The binder covered a patch of helix, strand and loop on a pyridoxamine 5'-phosphate oxidase N-terminal domain-containing protein from Candidatus Roizmanbacteria. Leucines and isoleucines made much of this surface hydrophobic, with arginine, lysine and glutamine side chains among them.

Target sequence: MKNTKQRLLEYLKGLKFMSVATHDKHLWTAWVYYVIDDDFNLYFVSQPDTDHCKSILKNGEIACAIADSHQNVTDKKVGIQLYGTASQLTDLQQLRWMLNLWNKVNPGIDKIINLKNIQKKIIKSRVFKVVPQKIKWFNEELYKEKEFEVFHF

Starting minibinder, 94 residues: NEEQKEKDKKKAKKIDDLFEKFYEEMLKEFKEKGDEEAIEDLVLAGMLFIQSLEDFEVGAISFEQFKRDTLEILRQFAKNYEIPKDLIEKIEKV

Folding the sequences together gives this model.
């Protein structure tokens, strides 16, 4: 029988899209697609000249919100609030693994993000790693009147 | 100061020349062997290098940070592949 942490990981693996809140001089937010590893690290790809990438390079403190955007107000609520740190991924082995996973879960993206386009500098995207410190998982079906569980990392 | 910036630019050029030579030599070797995984790792190492160099050129990081980034890329690459003799030492001396 799976514990709630394993169920949280399965929930996060079933979603692809998140809001990232960043802070340099003032608060900012961006939507990004993500993948997640078995240690709850999340990864996303973004252009370096975007506001959230510039902010993260100066201040890695971030918050994320993750939920299925098609939930109706009458549904039992399910969603994530996350606090953690974002930084550029520079480990070559992890980078290759993450790009392979990224291309697998996003069918067709490999015609855009591939070695040829990277070599020609057509793709200048950077990969960011989010290391969670705290995740609050709202799940009304699972937690009933408690509504949520908090996970510390 | 302007004198220090010019010195750092010259140093970065030396590192760029060393890395480009390394990249072309390794790419030729891996293509001859048909080692697709090595080519992927080399391209990713090159991508990280170019990103760090661009960050230095626009003033987002110092020369010393660019140098550290380059050395880290090469040390990671060297865990799985033989690299030119003394390359890391040559870059450390810049």
């Amino acid at each position: 029988m799976k514990n709630t942490k394993q169920r949280l990981l399965e929930y996060l693996k079933g979603l692809k899209f998140m809001s990232v809140a960043t802070h340099d001089k003032h608060l900012w937010t961006a939507w990004v697609y993500y993948v997640i590893d078995d240690d709850f690290n999340l990864y996303f790809v973004s252009q370096p000249d975007t506001d959230h990438c510039k902010s993260i390079l100066k201040n890695g403190e971030i918050a994320c919100a993750i939920a299925d955007s098609h939930q109706n107000v009458t549904d039992k609520k399910v969603g994530i609030q996350l606090y953690g740190t974002a930084s550029q991924l520079t480990d070559l082995q992890q980078l290759r693994w993450m790009l392979n996973l990224w291309n697998k879960v996003n069918p067709g993206i490999d015609k855009i993000i591939n070695l040829k386009n990277i070599q020609k500098k057509i793709i200048k995207s950077r990969v960011f790693k989010v290391v969670p410190q705290k995740i609050k998982w709202f799940n009304e079906e699972l937690y009933k009147e408690k509504e949520f569980e908090v996970f510390h990392f | 100061n302007e004198e220090q910036k010019e010195k750092d630019k010259k140093k970065a050029k030396k590192i760029d020349d060393l890395f480009e030579k390394f990249y072309e030599e390794m790419l030729k070797e891996f293509k001859e062997k048909g080692d697709e995984e090595a080519i992927e790792d080399l391209v990713l190492a090159g991508m990280l290098f170019i990103q760090s160099l661009e960050d230095f050129e626009v003033g987002a990081i110092s020369f010393e940070q660019f140098k550290r980034d380059t050395l880290e890329i090469l040390r990671q690459f060297a865990k799985n592949y033989e690299i030119p003799k003394d390359l890391i030492e040559k870059i450390e001396k810049v």

All structures and outcomes here were computed, and no affinity measurement backs them.

At the start, the binder's second helix laid its nonpolar face against target Leu92, Leu95, Leu115 and Ile118, between salt bridges to target Arg96 and Arg126. Its third helix met the target around Thr90 and Leu92. Each candidate carried substitutions in the template, meaning the best binder so far, and was compared with it.

## Candidate 1: D41M

D41M gave a better predicted binder and became the template. In the binder's second helix, Asp41 had formed a salt bridge with target Arg96. Methionine instead lay against target Leu92, Gln93 and Arg96, while binder Glu40 took up a bridge to the arginine. The design probably gained nonpolar contact while keeping the charge paired, outweighing a lost hydrogen bond from binder Gln51 to the backbone of target Ser125.

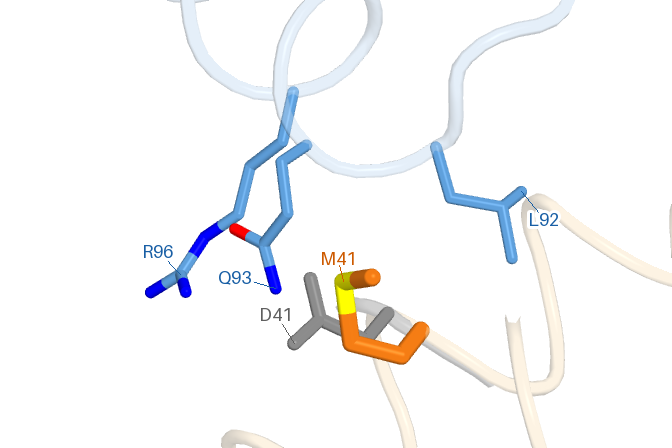
D41M, with the old side chain in gray, the new one in orange, and target Leu92, Gln93 and Arg96 in blue. In every panel, a dashed line is a polar contact in that particular model; the discussion ignores those that don't recur across predictions.

## Candidate 2: M41D+V43I+Q76E

M41D+V43I+Q76E was predicted to destabilize the complex. The binder sat differently, with its Asp41 paired with target Lys124. Its residue 43 moved from target Leu115, Ile118 and Gln119 to Thr90 and Leu95, and its residue 76 traded backbone hydrogen bonds for contact with target Ile118. No single substitution could be blamed for the shift.

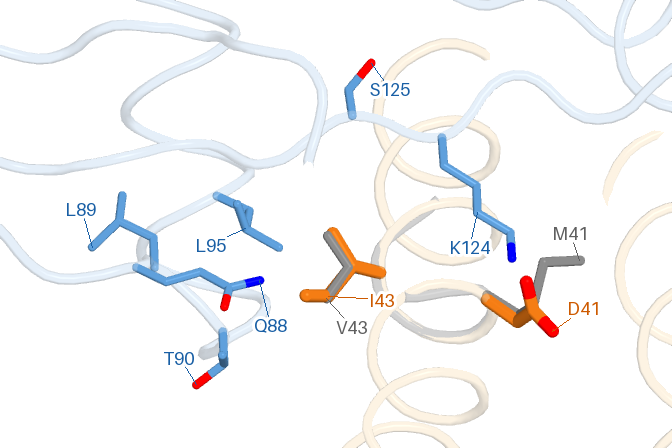
V43I and M41D near target Thr90, Leu95 and Lys124, with the old binder overlaid on the new pose.

## Candidate 3: Q76K

Q76K made a far poorer predicted binder. From the binder's third helix, Gln76 had hydrogen-bonded to the backbone of target Thr90 and Leu92 and rested against Asp91 and Leu92. Lysine managed only a hydrogen bond to Thr90. An amide can both donate and accept hydrogen bonds, whereas lysine's charged tip only donates, which may explain why glutamine suited this stretch of backbone.

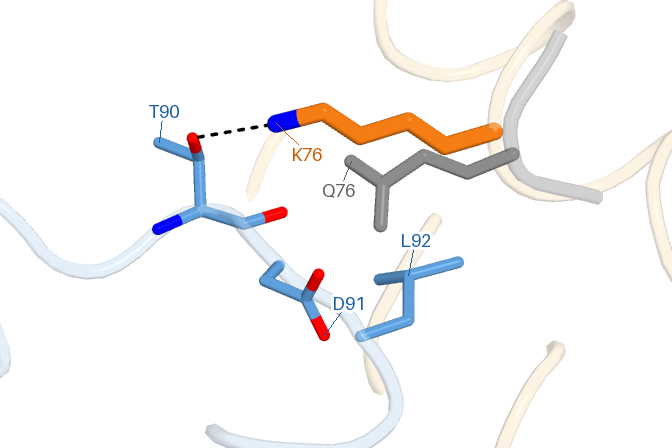
Q76K beside target Thr90, Asp91 and Leu92.

## Candidate 4: A60L

A60L left predicted binding essentially unchanged and was not kept. Neither side chain at this binder loop position made lasting contact with the target, so the extra hydrophobic bulk presumably had nothing to grip.

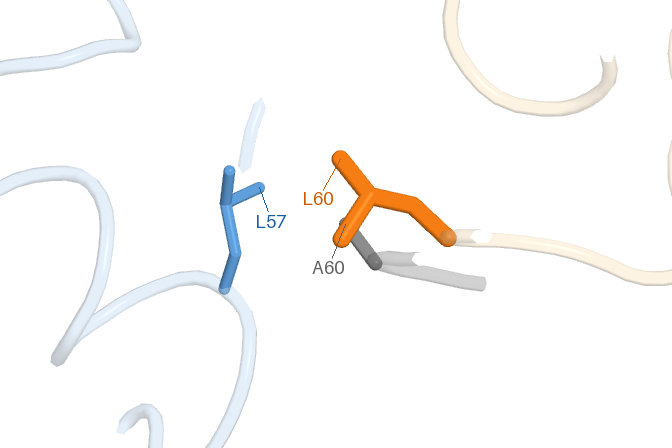
A60L shown with target Leu57.

## Candidate 5: E37D+M41D+Q65K

With E37D+M41D+Q65K, the design was a poorer predicted binder. Binder Asp37 kept the salt bridge to target Arg96 and added a backbone hydrogen bond, while binder position 65 stayed off the interface. Binder Asp41 also bridged to Arg96 but lacked methionine's contacts with target Leu92 and Gln93. That loss was the likeliest cause, since it reversed the first candidate's substitution.

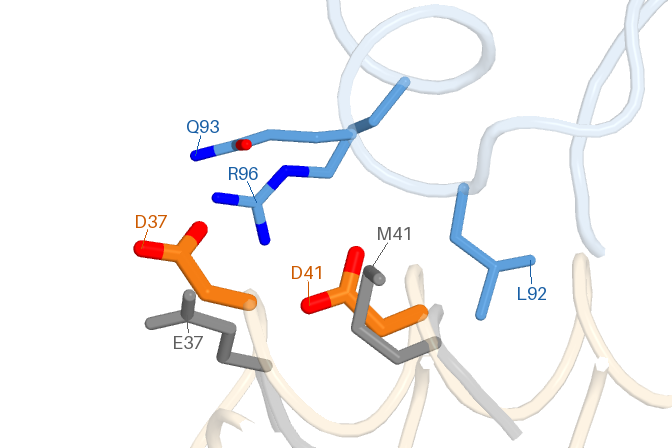
M41D and E37D with target Leu92, Gln93 and Arg96.

## Candidate 6: E40K+A60G+Q76W

E40K+A60G+Q76W was predicted to destabilize the complex. Binder Glu40 had paired with target Arg96, but the binder now docked differently, with its Lys40 close to the like charge of target Arg126. Binder Trp76 met target Ile118 without glutamine's backbone bonds, and binder Gly60 made no lasting contact. Both the charge reversal and the lost hydrogen bonds could have contributed.

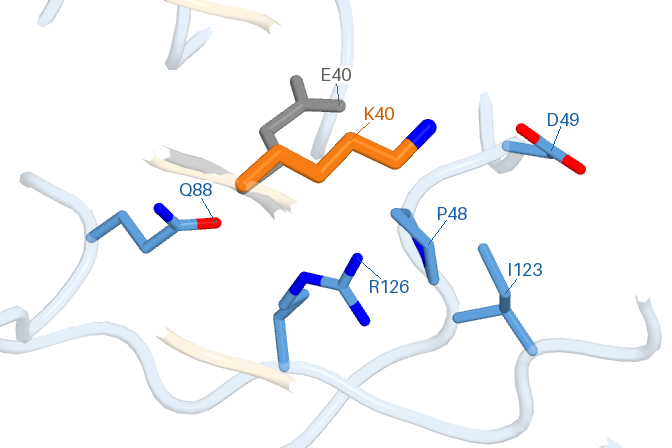
E40K near target Gln88, Ile123 and Arg126, with the old binder overlaid on the new pose.

## Candidate 7: E54D+D55N+Q76N

E54D+D55N+Q76N produced a much poorer predicted binder. It could not be placed reliably on the target, so its contacts were unknown. Binder Glu54 had only grazed target Lys124. Neutralizing binder Asp55, the partner of target Arg126, and shortening the amide at binder position 76 seemed more likely causes.

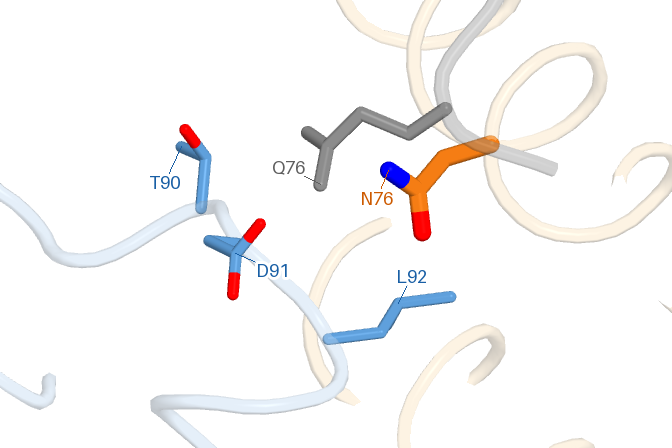
Q76N with target Thr90, Asp91 and Leu92.

## Candidate 8: L44E

L44E was predicted neither to stabilize nor to destabilize the complex appreciably, and the template stayed. Binder Leu44 had nestled against target Leu95 and Arg96, whereas glutamate, in a different pose, only brushed target Arg126. Putting a charge on a hydrophobic face is usually costly, and the contacts did not explain why it was tolerated.

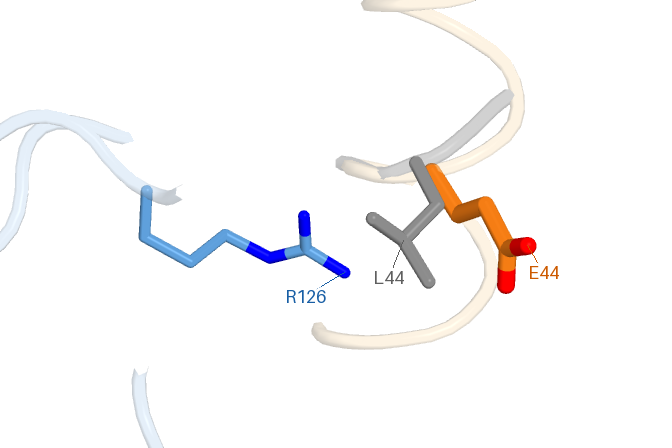
L44E and target Arg126, with the old binder overlaid on the new pose.

## Candidate 9: M47W+L48Q+Q76R

M47W+L48Q+Q76R was predicted to destabilize the complex severely. Binder Met47 had touched target Leu95 and Ile118; in an altered pose, tryptophan reached Leu95, Leu99, Ile122 and Val127. Binder Gln48 lost leucine's contacts with target Thr90 and Leu95, and binder Arg76 found no stable partner. Whatever the large ring offered apparently could not offset those losses.

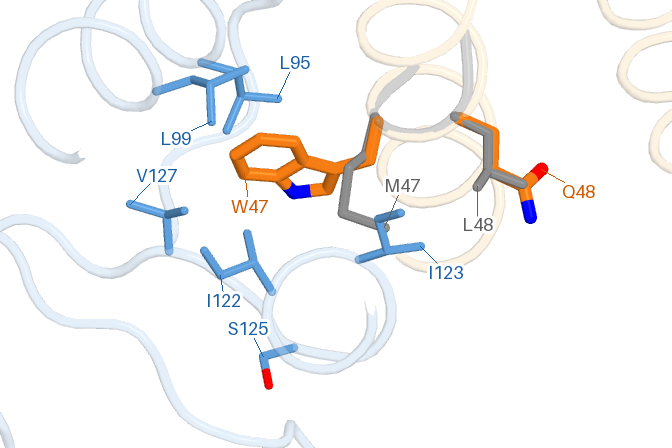
M47W and L48Q near target Leu95, Leu99, Ile122, Ile123 and Val127, with the old binder overlaid on the new pose.

## Candidate 10: Y23F+L48V+R68E

Y23F+L48V+R68E was predicted to stabilize the complex, and all three were carried forward. On the binder's first helix, Tyr23 had scarcely reached target Gln119, but phenylalanine settled against target Leu115 and Ile118. Along that helix, Asp16 and Glu20 gained salt bridges to target Lys121, and Leu27 met target Leu115.

Binder Val48 kept target Thr90 but lost Leu95, some other second-helix contacts lapsed, and binder position 68 remained off the interface. Removing the tyrosine hydroxyl plausibly helped the first helix engage a nonpolar patch, although that substitution was never tested alone.

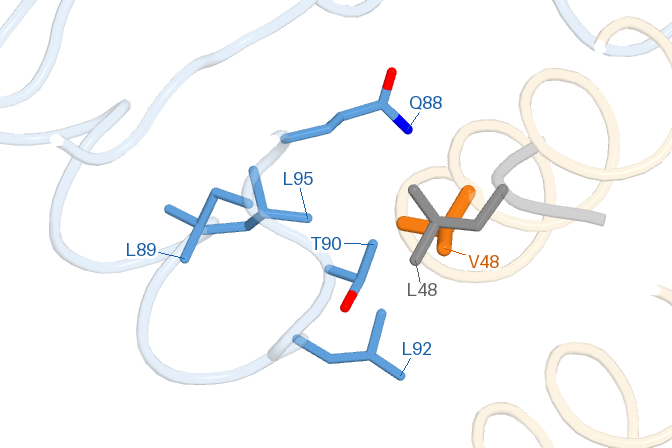
L48V beside target Thr90, Leu92 and Leu95.

## Candidate 11: F23M+M47D+Q76H

F23M+M47D+Q76H yielded a far poorer predicted binder. No reliable pose emerged, leaving only the old contacts as a guide. Binder Met47 had sat among target Leu95, Ile118 and Ile123, where aspartate would probably pay heavily for shedding water. The binder also lost its Phe23 ring and Gln76 amide, so the damage may have been shared.

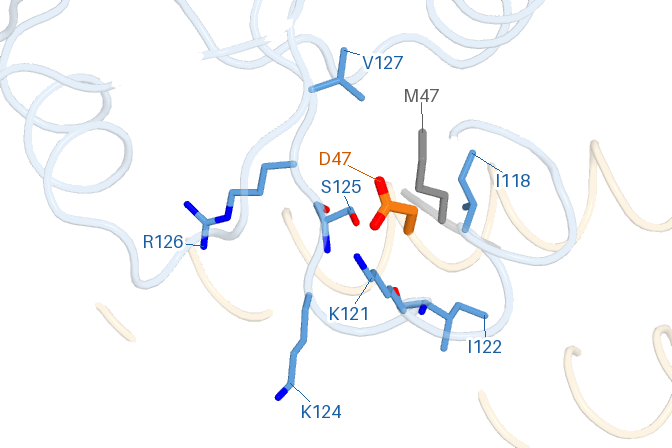
M47D with target Ile118, Lys121, Ile122 and Val127.

## Candidate 12: L27Y+M41I+D55Y

L27Y+M41I+D55Y was a poorer predicted binder than the template. Binder Tyr27 still touched target Leu115, and binder Ile41 still touched target Leu92 and Arg96. Binder Tyr55 replaced the salt bridge to target Arg126 with packing against target Leu57, Gln88 and Arg126 and hydrogen bonds to the latter two. The charge pair may have been worth more, or the other new side chains may have fitted less well.

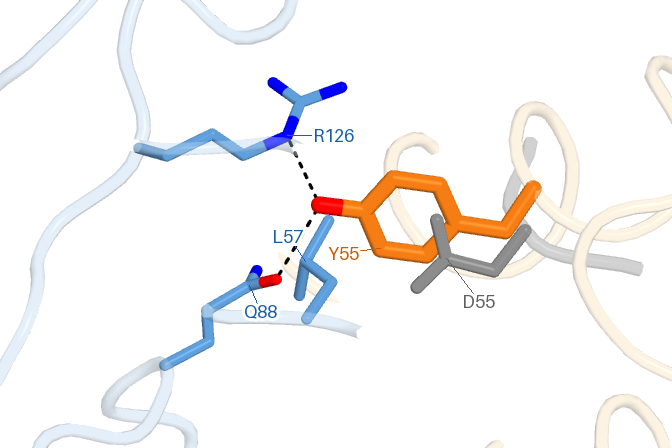
D55Y among target Leu57, Gln88 and Arg126.

## Candidate 13: M47F+Q51A

M47F+Q51A was predicted to stabilize the complex and became the template. Binder Phe47 retained methionine's contacts with target Leu95, Ile118 and Ile123 and added Ile113, Ser125 and Val127. Binder Ala51 still touched target Arg126 but gave up Gln88 and Ile123. Its neighbours took these over, Asp55 hydrogen-bonding to target Gln88 and Glu54 leaning on target Ile123. The ring probably filled the hydrophobic hollow more fully, perhaps helped by a smaller residue one turn away, but their effects were not separated.

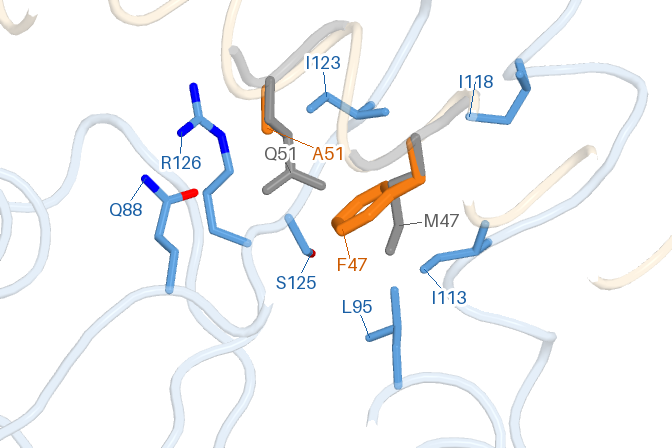
M47F and Q51A with target Gln88, Leu95, Ile113, Ile118, Ile123 and Arg126.

## Candidate 14: E37D+I50A+F77L

E37D+I50A+F77L resulted in a poorer predicted binder. Binder Ile50 had lain against target Ile118, Lys121 and Ile123, none of which alanine held. Binder Asp37 preserved the salt bridge to target Arg96 with less packing, and binder Leu77 met target Leu92 more fully than phenylalanine had. Losing the isoleucine was therefore the most plausible cause.

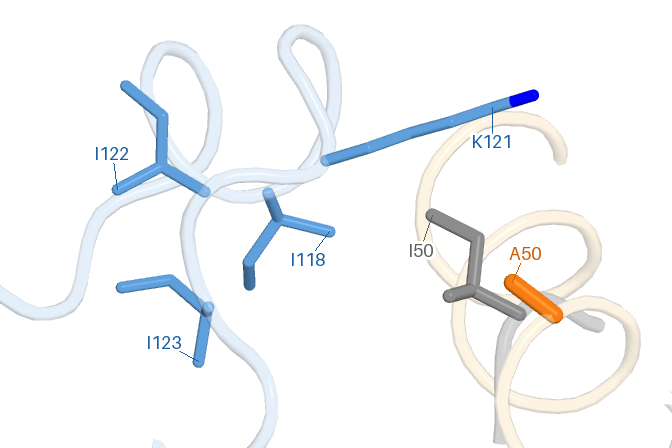
I50A near target Ile118, Lys121 and Ile123.

## Candidate 15: F47M+A51M

F47M+A51M was predicted to destabilize the complex. Of the ring's target partners, binder Met47 kept only Ile113 and Ile123. Binder Met51 reached target Gln88 and Ile123 as well as Arg126, while binder Asp55 lost its bond to Gln88 and binder Glu54 its contact with Ile123. This supported the inference that a ring at 47 and a small residue at 51 worked well together.

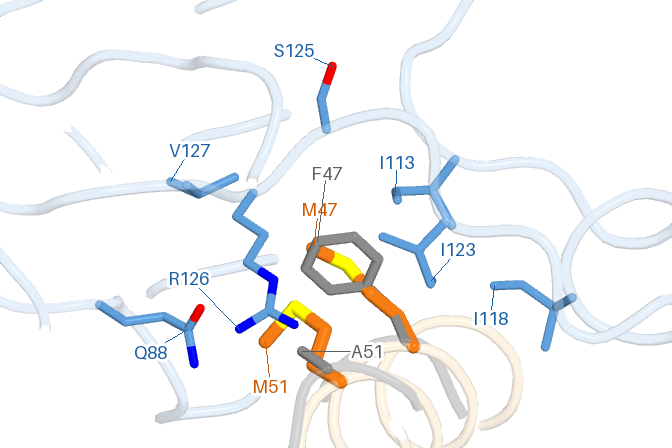
F47M and A51M with target Gln88, Ile113, Ile123 and Arg126.

## What the target wanted

Candidate 13 was the best overall and a far better predicted binder than the starting design. It carried Y23F+D41M+M47F+L48V+Q51A+R68E.

Final sequence: NEEQKEKDKKKAKKIDDLFEKFFEEMLKEFKEKGDEEAIEMLVLAGFVFIASLEDFEVGAISFEQFKEDTLEILRQFAKNYEIPKDLIEKIEKV

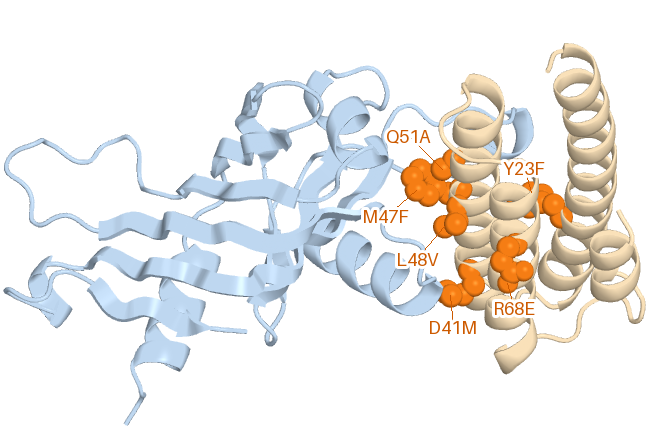
The final complex, with the target in pale blue, the binder in pale orange, and side chains that differ from the start as orange spheres.

The predictions favored a hydrophobic centre on the binder, with Phe47 among target Leu95, Ile113, Ile118 and Ile123, supported by a bulky Ile50 and a small Ala51. They also favored binder Met41 over aspartate beside target Leu92 and Arg96, and binder Phe23 against target Leu115 and Ile118. Acidic binder residues lined the rim, with 16 and 20 facing target Lys121, 37 and 40 facing Arg96, and 54 and 55 facing Arg126. Binder Gln76 held the target backbone at Thr90 and Leu92, and every candidate that replaced it was a poorer predicted binder.

Of these preferences, only Met41 and Gln76 were supported by single substitutions. With that caution, the predictions argued against replacing the binder's Gln76, placing a charge at 47, trimming 50, or giving up the negative charges at 40 and 55.